Client: The target is a calcineurin-like phosphoesterase domain-containing protein from Burkholderiales.

Target sequence: MKIIQFSDLHITPPDGLLFGSDPLDRLRSCVQHVNRHHADADLCVLTGDLTHAGHPRAYERLCEGLQDLIPPVRLMMGNHDSRSAFHSVFPQATTDLPGFVQHAETLGDWRLIYLDTLEDGYTNGFLCTRRLQWLQQELAAHSGPVMLFSHHPLPALQYPSMDWLRMSNASDLLPLLKAHPAPVHLFSGHVHRCASGVWNGLHFVTVNGTNHQHELDLEREGAATSTFEPASYALILPNADGLTVHFQPFGYEELRFPYTGDLSALKCV

Starting minibinder: DWKEEFKKEFEELKKESGLDESLFPGQPNLINIFFDFISYLYYLGAEENPDIIKKAEKLFKKYSPKFVRR

This is the structural model for those sequences.
């Protein structure tokens, strides 16, 4: 089983540059890399902020950028997205909860759950009573290991400029997740950084954006600063003992050379 | 309402900055436009206009508690 996660695409309408770059060009670079190296992936999960401004024409351009992607896709909402604009372009998108872009599926022994954490008019994530009740039912119906995808991280990441914009009611989810009889792994975007850790005994991962990143500053409060640190996708590899996550950079020159085993030509420093 | 007051103060700051409004594509979510504005100030040459950056940071500090749902 092989799952690809990438996030925070920020697709713009036609002629809309973002920080001097067309986010669609960066998405196409991601798609080419995935197709070349991981065409056999079971699916690609896009963990929200599909568009920069929730514009219908940006969703049309997203569809163009994804048309050549070989693995099947799962699309999620972020705080920059519009559900109405998304549905106008993707009218057949799967949902298990009317009014939200939220669903779940089984892949092998794993339950994959795609949360809709978008709250209209706000930047942080939130899961209302209807969405929480749906999650409780999904977790009660399955006893196997879970991958929980959300745009917004549940934990604070010791990242002050972004932590205030996380899931504001993660404390309402935590009892449900801890009661689950098998491991629950958390996968998010939003912070435009690759990070991993443990929150209340739950493994979590964030993947950086396909277009632009946020600078890591452990002390900066207020608005995050943006950078063009290399973009990555997450390669998620479940196995009998758990799972492994690799962060795979793309858009670099792919030179490969063997280790020869002859160290006599190497200089010591 | 804080949204109307914020909008007025933000519009004044945008005019003072001289940034082209075409830099803010799509339907305006006022909060998202404000984050874009701050990001473009840093991207386009924040070092050249430190007074605008200070005013933007004051406006952010004043209104950012309203940007989140508890």

Consultant: All structures and binding outcomes here are computed, not measured.

Client: Does G26L/F60M give the target a stronger partner than the starting design?

Consultant: No, a predicted equivalent, so the start remains our template. On the binder's third helix, M60 keeps F60's packing against target W164 and A223 but loses G222. Loop residue 26 only grazes the target either way.

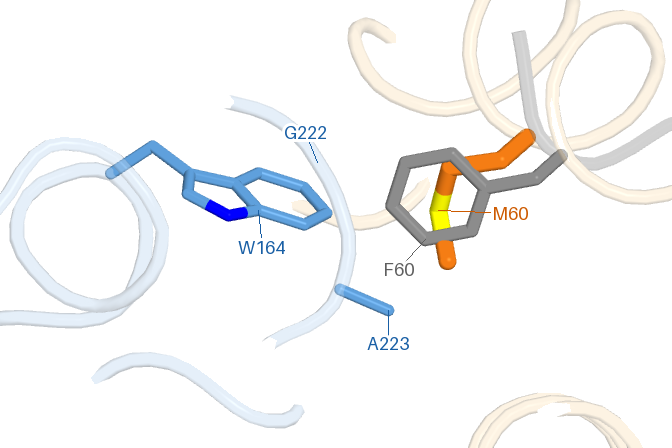
F60M beside target W164, G222 and A223, with the old side chain gray, the new one orange and the target blue. Only one of the repeated predictions is pictured each time, with dashes for its possible hydrogen bonds; the text follows the consensus of the predictions, so the two can differ.

Client: Does Y42E/F60L improve complementarity at the interface?

Consultant: Yes, predicted binding improves, and this becomes the template. On the second helix, E42 replaces a hydrogen bond to target R220 with a salt bridge, while L60 still packs against target W164 and G222. Charge pairing plausibly helps, though neither substitution is tested alone.

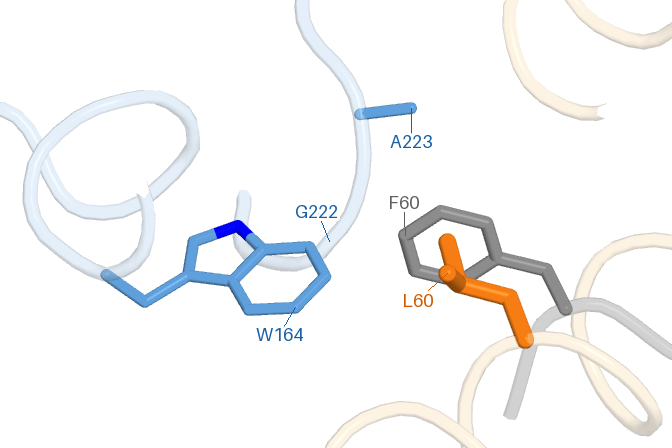
F60L with target W164, G222 and A223.

Client: Does I31F/N32V improve affinity?

Consultant: No, predicted affinity drops sharply, and the mutant has no reliable placement. In the template's second helix, I31 rests against target Y122, while N32 packs on H80 and hydrogen-bonds to T123 and the N79 backbone. Valine's side chain cannot make those bonds, and phenylalanine may crowd its neighbors.

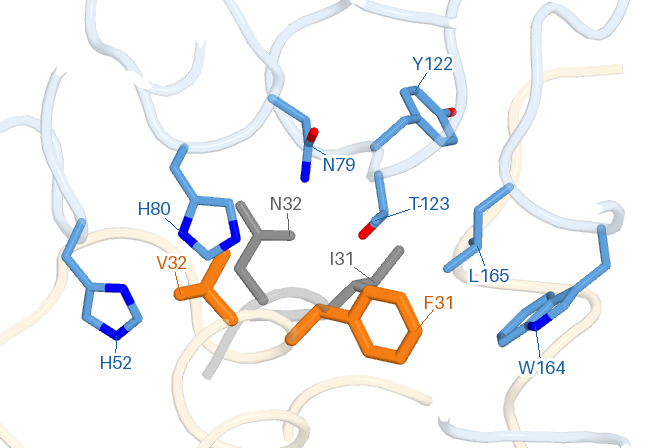
I31F/N32V near target N79, H80, Y122 and T123.

Client: Does Y43W/L60M tend to improve or spoil binding?

Consultant: Neither, in the prediction, so the template stays. On the second helix, W43 loses tyrosine's hydrogen bond to the target's F19 backbone but packs against F19 and G20. M60 trades target W164 for A223, keeping G222.

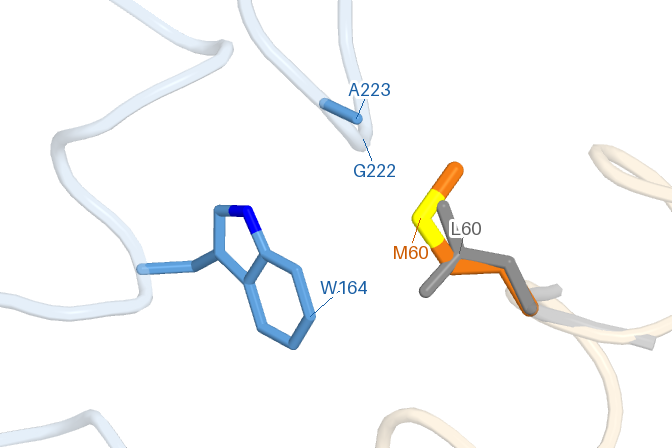
L60M with target W164, G222 and A223.

Client: Classify binding after I31L/Y43F as increased, decreased or unchanged.

Consultant: Increased, as modelled, making this the template. L31 packs against target W164, whereas I31 lay against Y122, so leucine's shape may suit that large ring. F43 still packs on target F19, suggesting that the lost hydroxyl and its hydrogen bond are dispensable.

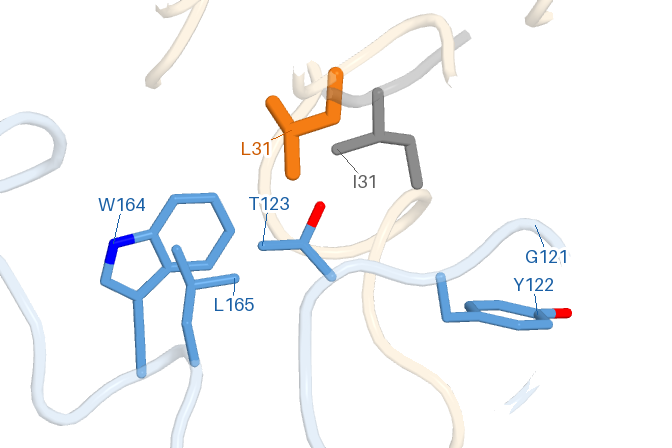
I31L with target Y122, T123 and W164.

Client: Up, down or flat: binding after L60Q/K61R?

Consultant: Far down in the prediction, so we keep the template. Q60 still packs on target W164 and G222 and hydrogen-bonds to the A223 backbone, but a polar amide may be costly in this nonpolar patch. Next door, K61 only brushes target E221, and R61 makes no lasting contact.

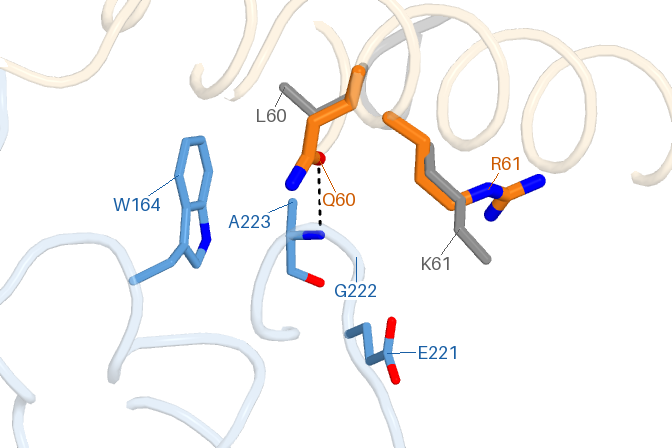
L60Q/K61R with target W164, E221, G222 and A223.

Client: Does P25E/F35L/V68I give the target a stronger partner?

Consultant: Yes, a stronger predicted partner, which becomes the template. In the binder's tail, I68 adds target N124 to valine's contact with W164. On the second helix, L35 keeps target A223 but gives up W164 and L165, and loop residue E25 loses proline's contact with target T12. Binder L31 also gains target T123. Packing may settle better around the smaller L35, but no single substitution can take the credit.

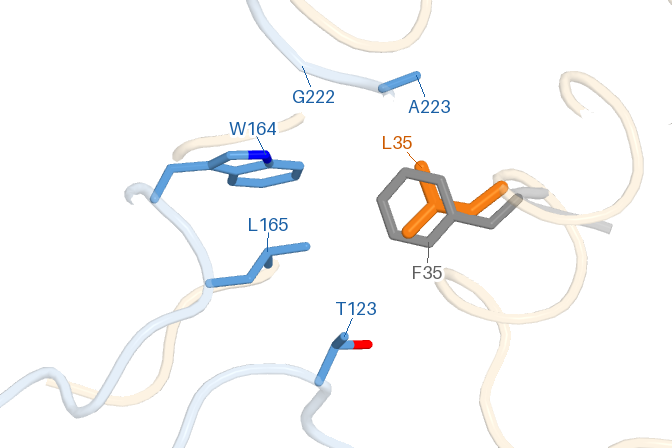
F35L with target W164, L165 and A223.

Client: Does L31S/L60I improve complementarity?

Consultant: No, predicted binding worsens greatly, and the template stands. S31 hydrogen-bonds to target T123 but loses leucine's packing on T123 and W164. I60 touches the same residues as L60. Lost nonpolar contact at 31 is the likelier cause, though isoleucine's different branching could matter.

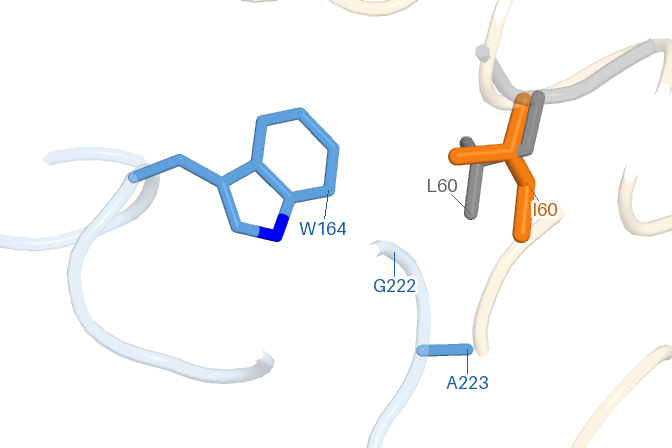
L60I with target W164, G222 and A223.

Client: Does L31V/Y40F improve affinity?

Consultant: No, computed affinity falls steeply. V31 loses target W164 and scarcely reaches T123, again suggesting that a short side chain leaves a gap. On the same helix, F40 packs against target L18 and F19 but loses tyrosine's hydrogen bond to the F19 backbone. Either loss could contribute, and neither substitution is kept.

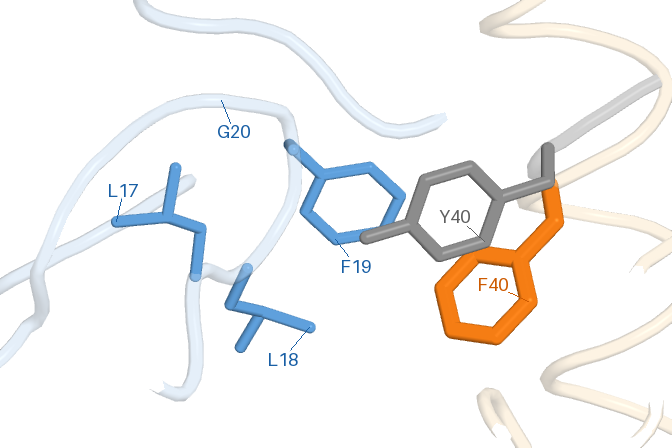
Y40F with target L18 and F19.

Client: Does N32Y/I68W tend to improve or spoil binding?

Consultant: It is predicted to spoil it badly, leaving no trustworthy bound arrangement. In the template, which stays, N32 packs on target H80 and hydrogen-bonds to T123, while I68 fits against N124 and W164. Large rings may overfill either site.

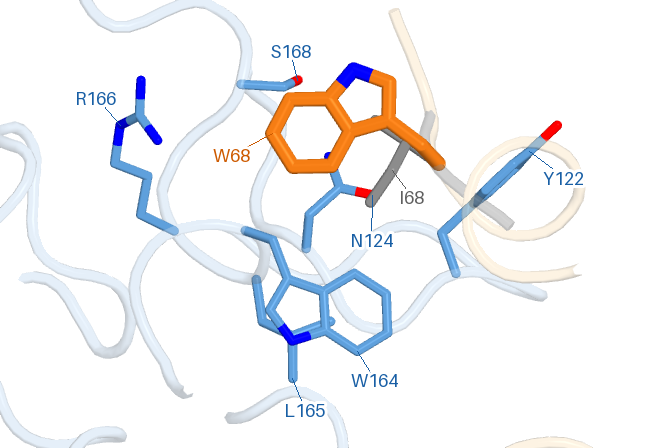
I68W near target N124 and W164.

Client: Is binding increased, decreased or unchanged by S39Y/R69Q?

Consultant: Decreased, by prediction, so both are dropped. In the tail, Q69 retains arginine's packing and backbone hydrogen bonds and gains a hydrogen bond to target Y122, but loses the salt bridge to E119. On the second helix, Y39 keeps serine's contact with target F19 and adds S226, while binder E42 loses its hydrogen bond to target T225. The missing charge or the added bulk may be responsible.

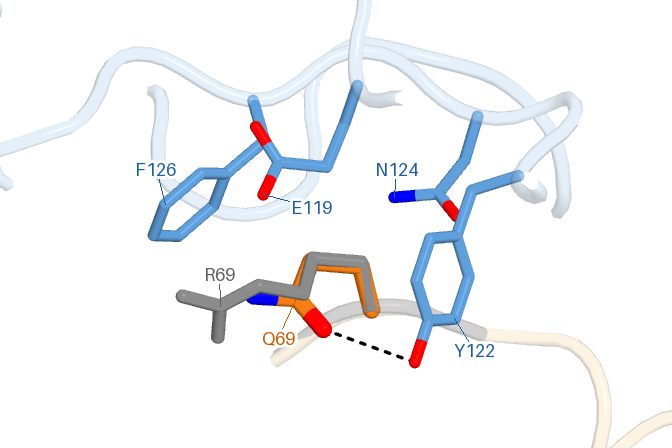
R69Q with target E119, Y122, N124 and F126.

Client: Up, down or flat after P28A/F67Y?

Consultant: Predicted binding goes down, and the template holds. Loop residue P28 only skims target A53, whereas A28 makes a backbone hydrogen bond to it and packs on A53 and H80. F67, ending the third helix, hardly meets the target, while Y67 bonds backbone to backbone with target T123. These gains may be outweighed elsewhere: binder L31 loses T123, and Y40 loses its hydrogen bond to target F19.

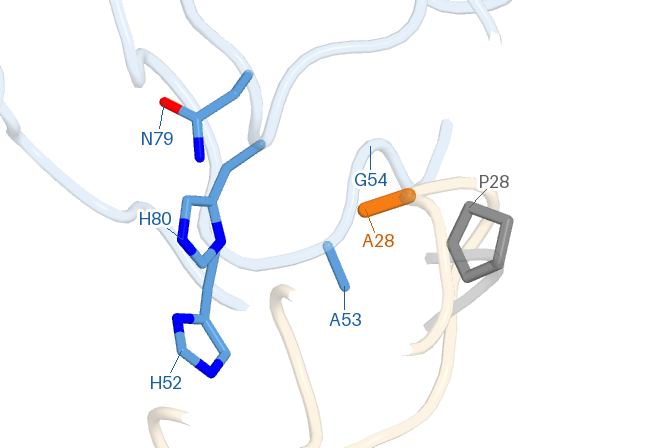
P28A with target A53 and H80.

Client: Does I33L/L44E/F67L give the target a stronger partner?

Consultant: No, an equivalent one as modelled, so the template is unchanged. Second-helix positions 33 and 44 make no persistent target contact before or after, and L67, like F67, only brushes target Y122.

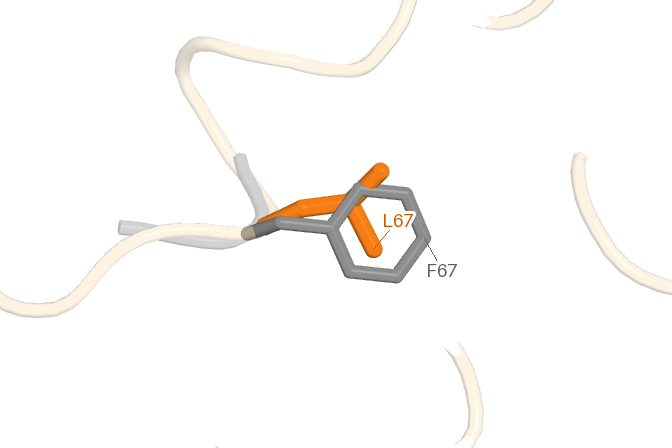
F67L, with no target residue close enough to draw.

Client: Does F43H/F67W/R70F improve complementarity?

Consultant: No, predicted binding worsens, and none is kept. H43 leaves target F19 to pack on and hydrogen-bond with S226. W67 reaches target W164, but binder S64 loses that contact and L60 loses target A223. Terminal residue 70 stays marginal. Giving up aromatic packing on F19 may hurt, as may tryptophan's bulk.

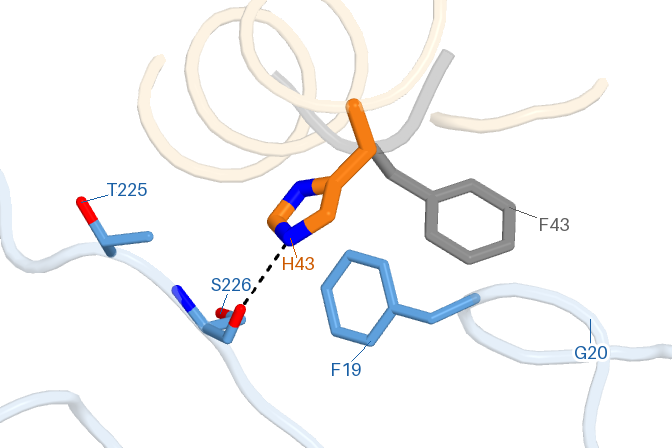
F43H with target F19 and S226.

Client: Does I33L/F67L improve affinity?

Consultant: No, predicted affinity is steady, and the template stays. L33 again has no stable target contact, and L67 only grazes target Y122. The same outcome with and without L44E suggests that substitution matters little.

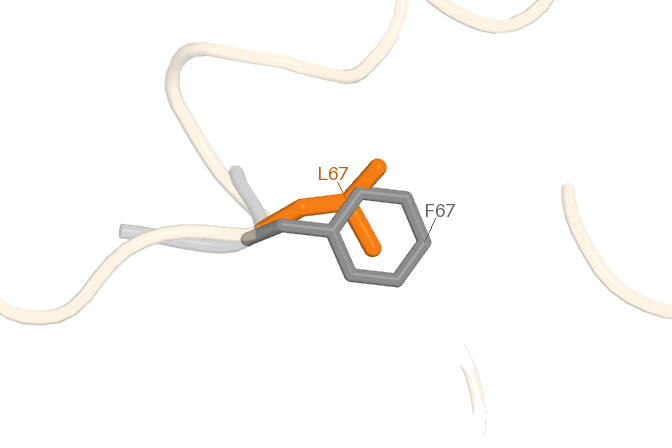
F67L, with no target residue within drawing range.

Client: Which design is best overall?

Consultant: The one carrying P25E/I31L/F35L/Y42E/Y43F/F60L/V68I. It has a confidently modelled interface and is predicted to bind far better than the start.

Final sequence: DWKEEFKKEFEELKKESGLDESLFEGQPNLLNIFLDFISYLEFLGAEENPDIIKKAEKLLKKYSPKFIRR

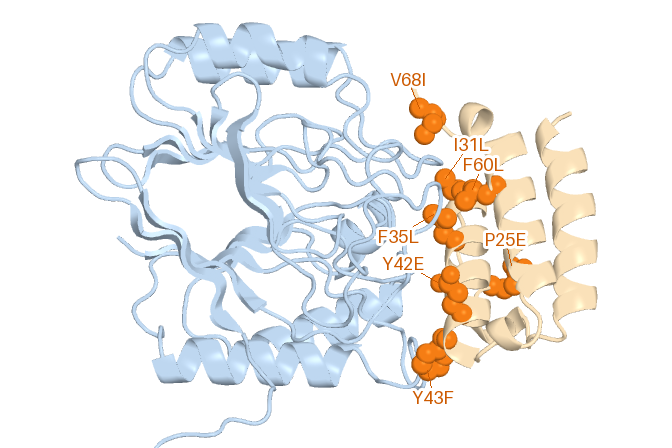
The final complex, with the target pale blue, the binder pale orange and side chains that differ from the start as orange spheres.

Client: What does this target want from a binder?

Consultant: The predictions favor medium-sized nonpolar side chains around target W164 and A223: binder L31, L35, L60 and I68, alongside I38 and the small S64. Target F19 is covered by binder S39, Y40 and F43. Charges pair up, with binder E42 and E57 meeting target R220 and binder R69 meeting target E119. Binder N29 and N32 hydrogen-bond to target T123, and binder D36 to target H52.

Most substitutions come in groups, so the cautions are inferences. The predictions disfavor short side chains or phenylalanine at 31, replacing N32, glutamine or isoleucine at 60, and losing Y40's hydroxyl, R69's charge or the packing between position 43 and target F19. Larger rings at 39, 67 and 68 also appear only in poorer mutants, even where they add contacts.